# Fitting a minibinder to a HugZ family protein

The site on this HugZ family protein from Gammaproteobacteria poses a mixed chemical problem. A helix presents greasy methionine and leucine side chains, while a nearby strand and loops mix hydrophobic groups with serine and aspartate. A binder has to cover the nonpolar surface without stripping water from polar groups and leaving them unpartnered.

Target sequence: MSEEHQPAEVLAQLKSAMNSVLLATVGENGDPHNGYTPFIFDDANLIIFVSQLSLHTRDLLANGRVSAMLISDEADSSQIFARTRVSYQCRAEPISRDDERFDAYLDRLEQRHGKMIGLLRQLPDFVLFRLVPRHGQFVMGFGKAYKLTGEKLDQFELATSA

Starting minibinder, 91 residues: SKKEKRLLRKYYRKGLKFARKVANGEADENEKVEDEDGDEGILTYQDQMMIAIKFLILYRKLKAEGEDDLGVDQENADLIIKVVNQFPAQI

Folding the sequences together gives this model.
Amino acid sequence: MSEEHQPAEVLAQLKSAMNSVLLATVGENGDPHNGYTPFIFDDANLIIFVSQLSLHTRDLLANGRVSAMLISDEADSSQIFARTRVSYQCRAEPISRDDERFDAYLDRLEQRHGKMIGLLRQLPDFVLFRLVPRHGQFVMGFGKAYKLTGEKLDQFELATSA
Amino acid sequence: SKKEKRLLRKYYRKGLKFARKVANGEADENEKVEDEDGDEGILTYQDQMMIAIKFLILYRKLKAEGEDDLGVDQENADLIIKVVNQFPAQI
């Protein structure tokens, strides 16, 4: 008998364990782009601090469209076809350096990810974004795929098999 | 200030050594090096990059304040800046 875990517990562990988020962005010509970056959660939102020199940042500034994915490491997965993962369809909202919360978010990023954040925040070409999820999908194994619902995307609706 | 110029030249010397290794294809992300001043002990690749970034930050500050005699060669400063900018382009 395999262990049975509640989807809320597994998702919380995934969100706590991951230090970087995979980003799928869209170029002005419709081309998909991918990247990744360190992040923190602020309630349901993801907070990232990214350089205008990178492609994903230019996409975010241009259209704000992004899918954000957290996925367990391959080395920790016994089921390569069903790795534990969550994807959020988000809109990116830039946070101005003049916003009163800018320094608070950067302090939390530095606390989580270290002194490199403290140096990067002194560079003018970095942009702070809040990624606001609109939709979510969570997978924790075969037959355990969920649509995330509710205002905080904290409710789980089992995906219907066909 | 004279204190800041001294600090700038310290970051310049270390940042330039690192930048030259990167530019020549000789940098190894897993290699650790001794801090030649003995202050920090063993420097990782990230430590060396952070020193180069500290150079850029202080260099821009002193230039914006109108300081003329920074004691750094412009071509070498440009090399450090080029190497530092490769890092943000990935983020």

All structures and binding effects here come from calculation rather than experiment.

At the start, the binder's second helix lays Q46, M50, I53, K54 and I57 along the target helix carrying M116 and L119. From the binder's third helix, F87 reaches target M116 and L120, N85 and A89 touch target L53, and P88 makes a backbone hydrogen bond with target S51. The binder's terminal I91 meets target V50, H56 and F126.

## I to V at position 53, N to L at position 85

Predicted affinity increases greatly over the starting design. The smaller valine keeps target L119 and trades M116 for L120. Where the asparagine touched target L53, leucine also reaches D125 and F126 and makes a backbone hydrogen bond with S51.

The pose shifts, bringing binder L56 against target L123 and binder R60 into a salt bridge with target D125, while binder P88 loses its hydrogen bond. Better coverage of the target loop may explain the gain, though neither swap can be credited alone. This mutant becomes the running best.

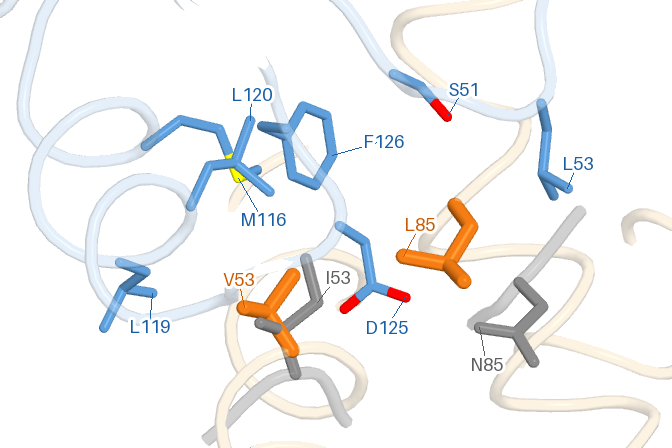
I to V at position 53 and N to L at position 85 near target L53, L119 and F126, with old side chains gray, new ones orange and target residues blue. These views use one predicted model apiece and draw its polar contacts as dashes; a bond that most other predictions lack is treated as absent in the text.

## R to L at position 60, L to V at position 85

This mutant ranks far lower than the running best. It cannot be placed reliably on the target, so its contacts are unknown. Leucine cannot replace the arginine's salt bridge to target D125, and valine has less reach toward target F126, so either swap could contribute.

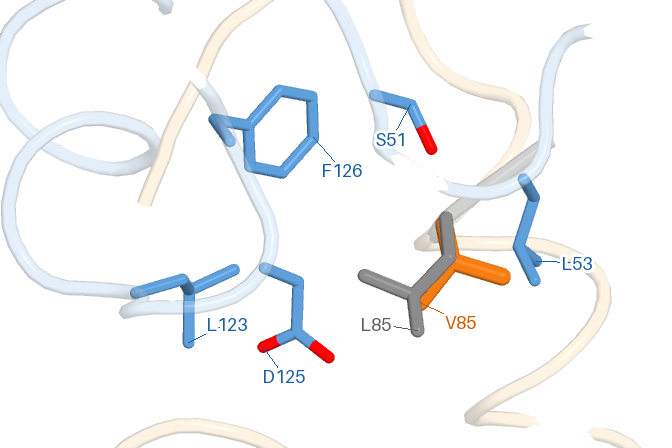
L to V at position 85, laid onto the earlier pose beside target L53, D125 and F126.

## V to F at position 53, L to S at position 85

The calculation strongly disfavors this pair, and again no dependable pose emerges. Phenylalanine may crowd the space beside target L119 and L120, while serine offers little of leucine's nonpolar surface, but both explanations are inferred from the old contacts.

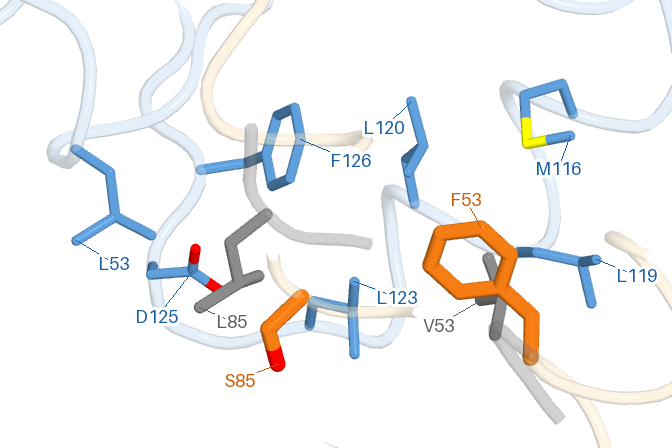
V to F at position 53 and L to S at position 85, with target L53, L119, L120 and F126.

## L to N at position 85, P to K at position 88

This mutant ranks far higher. The proline only grazed target Y36 and L120. In a shifted pose, lysine lies against target L53 and F126, makes a backbone hydrogen bond with S51 and forms a salt bridge with D125. Its hydrocarbon stem and charged tip seem well matched to this mixed patch.

The restored N85 touches only target L53. Binder R60 leaves target D125 for P124, and binder A89 and I91 regain target L53 and F126, respectively. Both swaps join V53 in the new running best.

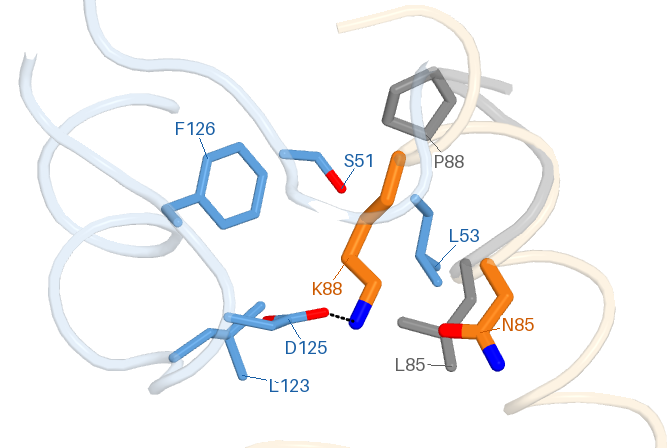
P to K at position 88 and L to N at position 85 near target S51, L53, D125 and F126, with the old binder laid onto the new pose.

## I to N at position 57, F to W at position 87

Predicted affinity decreases sharply. Isoleucine covered target L119, Q122 and L123, whereas asparagine rests against Q122 and hydrogen bonds to the L119 backbone. Tryptophan adds target L120 to the existing M116 contact, but binder K88 loses its bond to target S51. The new contacts apparently do not repay the losses.

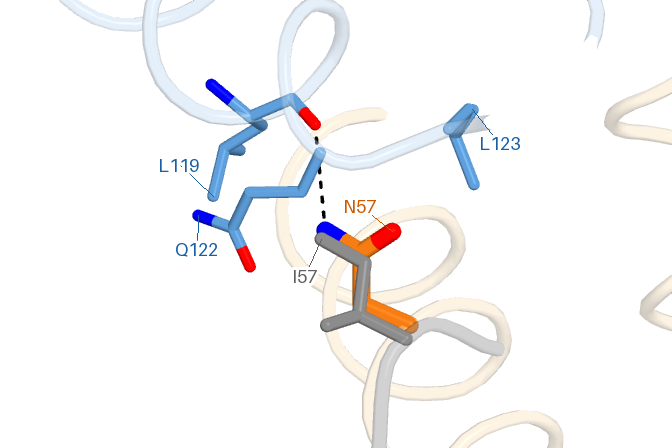
I to N at position 57 beside target L119, Q122 and L123.

## V to A at position 53, F to Y at position 87

The pair is heavily disfavored by the calculation. Alanine scarcely reaches target L119, which valine contacted, and tyrosine meets target M116 as phenylalanine did. A gap at position 53 or an awkwardly placed hydroxyl at 87 could be responsible.

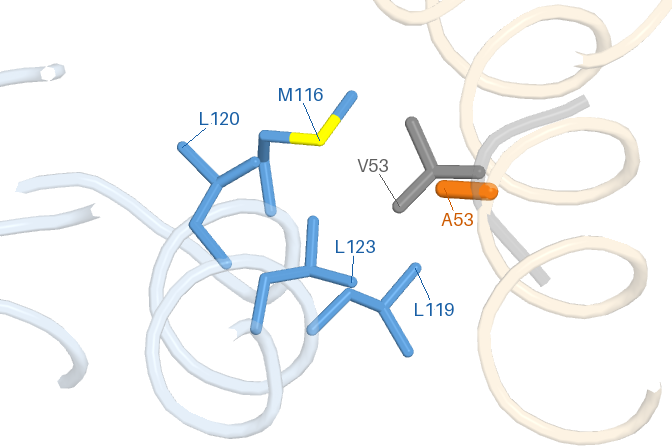
V to A at position 53 among target M116, L119, L120 and L123.

## M to L at position 49, R to N at position 60

The ranking is essentially unchanged, and the running best stays. Leucine takes over methionine's contact with target M116. Asparagine only brushes target P124, where arginine rested, and binder F87 picks up target L120. With K88 pairing with target D125, the arginine appears dispensable.

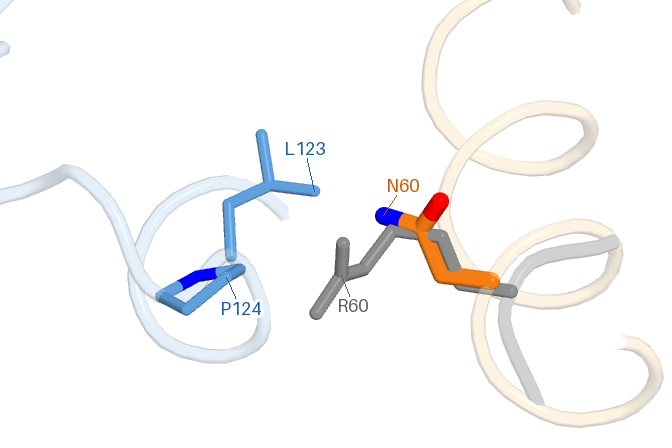
R to N at position 60 next to target L123 and P124.

## M to G at position 50, K to P at position 54

Here predicted affinity decreases greatly. Methionine spanned target K115, M116 and L119, and glycine leaves that surface almost untouched. Proline keeps the lysine's contact with target L119, but binder I57 loses target L123. Both new residues also tend to destabilize helices, which probably compounds the lost packing.

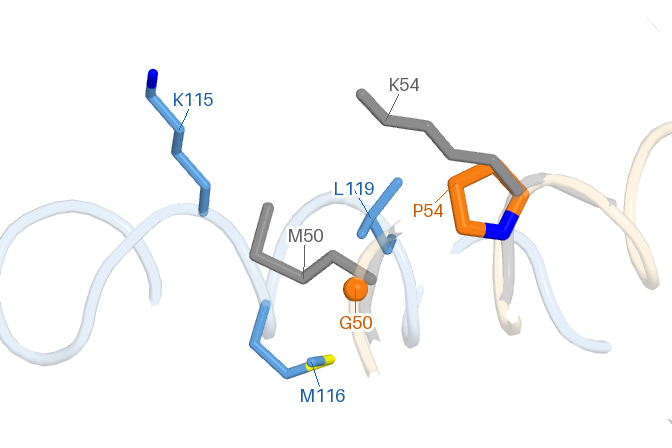
M to G at position 50 and K to P at position 54, facing target K115, M116 and L119.

## V to I at position 53, I to P at position 57

The mutant ranks much lower. Isoleucine at 53 extends from target L119 to M116 and L123, and binder D47 gains a salt bridge with target K115. Proline, however, gives up nearly all the packing at 57, and binder L56 and R60 lose target L123 and P124. Lacking a backbone amide hydrogen, proline may distort this stretch of helix.

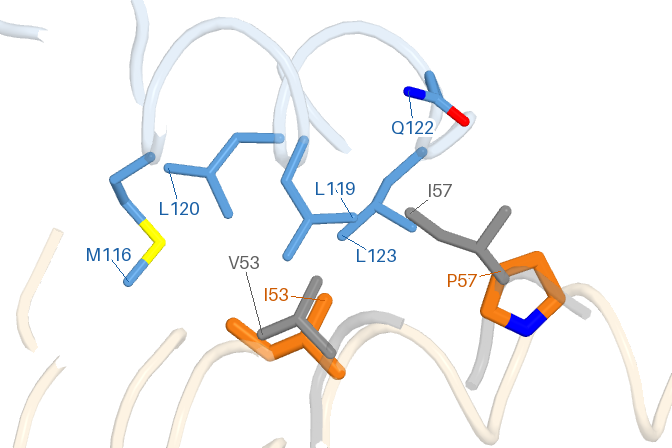
V to I at position 53 and I to P at position 57, with target M116, L119, Q122 and L123.

## F to W at position 87, K to Q at position 88

The calculation disfavors these swaps by a wide margin. Tryptophan again adds target L120. Glutamine stays against target L53 and F126 and hydrogen bonds to S51 and D125, but it is neutral, and the salt bridge passes to binder R60. The missing charge, the larger ring or both may be at fault.

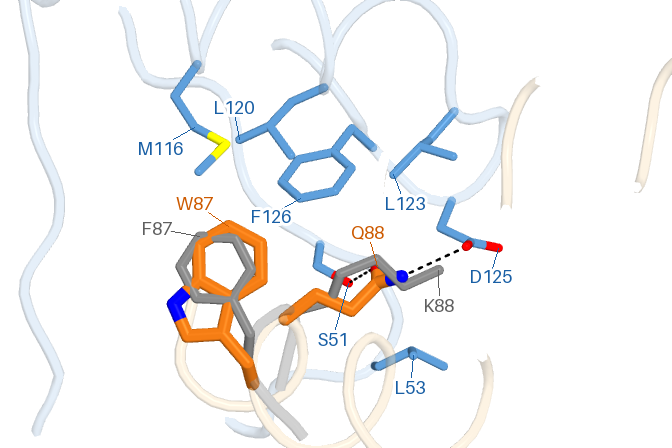
K to Q at position 88 and F to W at position 87 near target S51, M116, L120 and D125.

## K to R at position 54, I to M at position 91

Predicted affinity holds about level. Arginine touches target L119 as lysine did. Methionine retains target H56 and F126, adding contact with L120 and a bond between its backbone and that of S51. These additions bring no clear benefit, which the contacts do not explain, and neither swap is kept.

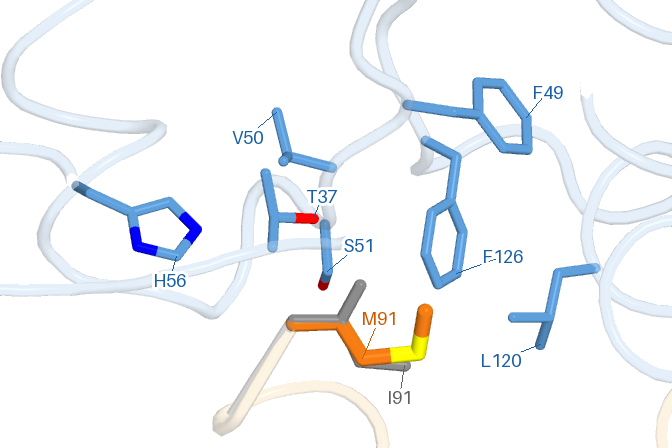
I to M at position 91 amid target S51, H56, L120 and F126.

## K to T at position 88, A to F at position 89

This mutant ranks far below the running best. Threonine keeps target S51 and F126 but loses L53 and the D125 salt bridge. Phenylalanine, for all its bulk, meets only target L53, as alanine did. Binder R60 returns to target D125, apparently without compensating, and binder I57 loses target L123.

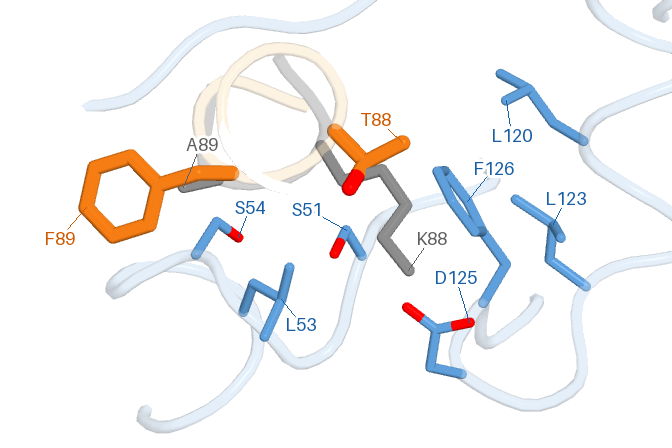
K to T at position 88 and A to F at position 89 beside target S51, L53, D125 and F126.

## Q to N at position 46, K to I at position 54

The calculation shows no real preference, so the running best stands. Both amides at 46 merely skim target M116, and isoleucine preserves the contact with target L119. Position 54 seems not to need its charge.

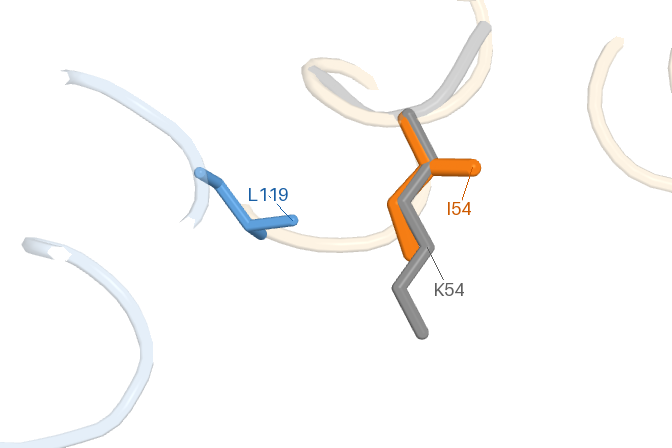
K to I at position 54 alongside target L119.

## Q to R at position 46, R to L at position 60

This mutant ranks about the same and is not carried forward. Position 46 remains at the fringe of target M116, and leucine at 60 has only a glancing contact with target L123 and P124. The same leucine was part of a large loss earlier, perhaps because R60 then supplied the salt bridge, or because of the accompanying swap at 85.

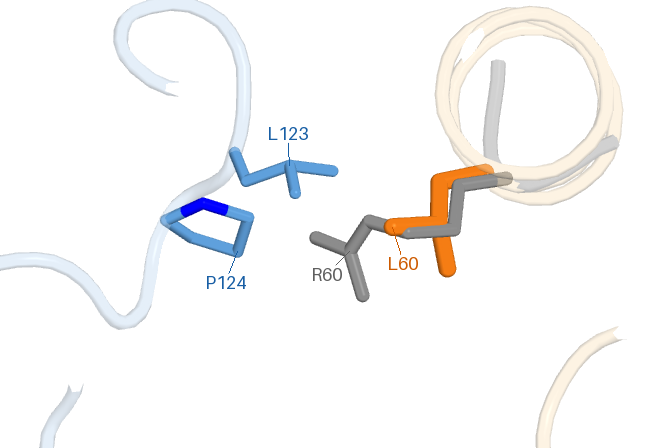
R to L at position 60 near target L123 and P124.

## K to L at position 88, A to I at position 89

Predicted affinity decreases steeply. Leucine reproduces lysine's contacts with target S51, L53 and F126, but leaves D125 to binder R60. Isoleucine touches target L53 as alanine did. This suggests that the charge at 88 matters, though added bulk at 89 may also cost something.

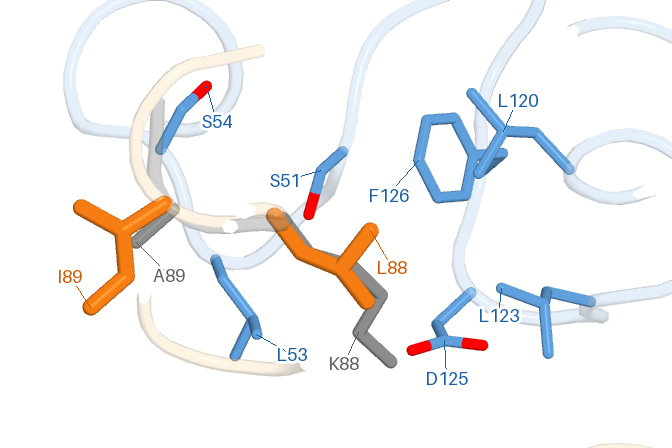
K to L at position 88 and A to I at position 89, with target S51, L53, D125 and F126.

## I to V at position 57, R to A at position 60

The pair is disfavored by the calculation. Valine holds target Q122 and L123 but no longer reaches L119, and alanine loses target P124 without finding another steady partner. Since other replacements of R60 are tolerated in this design, the shorter side chain at 57 is the likelier cause.

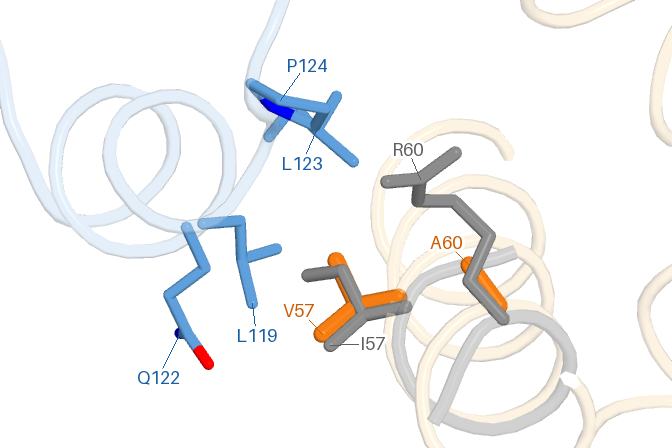
I to V at position 57 and R to A at position 60, facing target L119, Q122, L123 and P124.

## V to I at position 53, K to L at position 88

This mutant ranks lower. Isoleucine adds target M116 and leucine adds target L123, which binder L56 loses. Once more, the salt bridge to target D125 moves from position 88 to binder R60. Extra nonpolar contact seems a poor exchange for the lysine's charge.

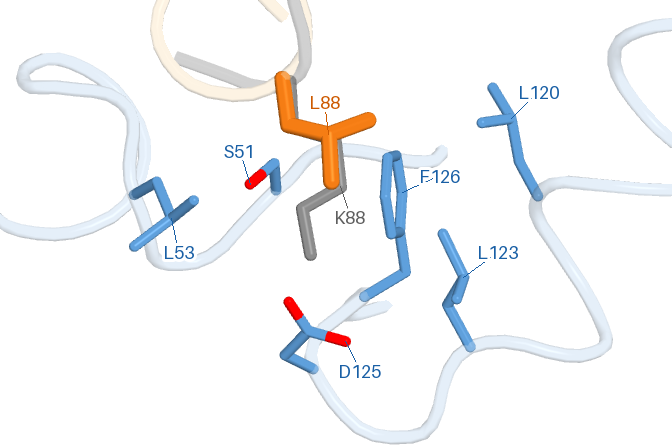
K to L at position 88 among target S51, L53, L123, D125 and F126.

## What this target wants from a binder

The best design overall is the fourth mutant, which ranks far higher than the start and has a confidently predicted interface. Because position 85 reverts to asparagine, its net swaps are I to V at position 53 and P to K at position 88.

Final sequence: SKKEKRLLRKYYRKGLKFARKVANGEADENEKVEDEDGDEGILTYQDQMMIAVKFLILYRKLKAEGEDDLGVDQENADLIIKVVNQFKAQI

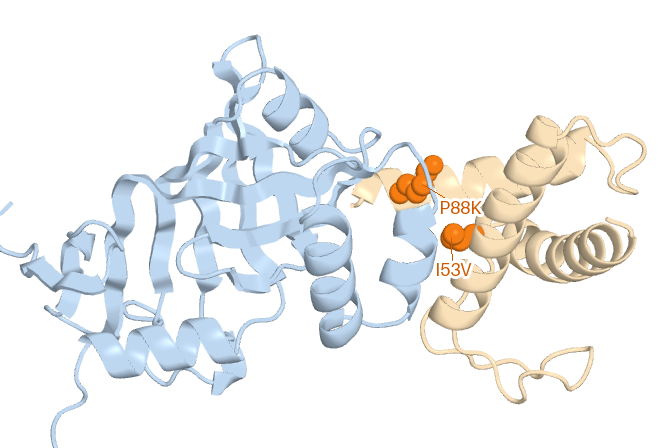
The whole final complex, with the target pale blue, the binder pale orange and side chains that differ from the start as orange spheres.

The predictions favor a hydrophobic face on the binder's second helix, with M50, V53, L56 and I57 covering the target from M116 to L123. They lean toward a long side chain at 50, a modest one at 53 and isoleucine's reach at 57. On the third helix they favor phenylalanine at 87 against target M116, a small residue at 89, and lysine at 88, which combines packing against target L53 and F126 with a salt bridge to D125. Isoleucine or methionine at 91 completes the contact with target H56 and F126.

Binder positions 46, 49, 54 and 60 accept some variation. The predictions argue against proline or glycine in the second helix, larger rings at 87, and neutral residues at 88, even when they add contacts. Since every mutant carries a pair of swaps, these preferences for single positions remain inferences.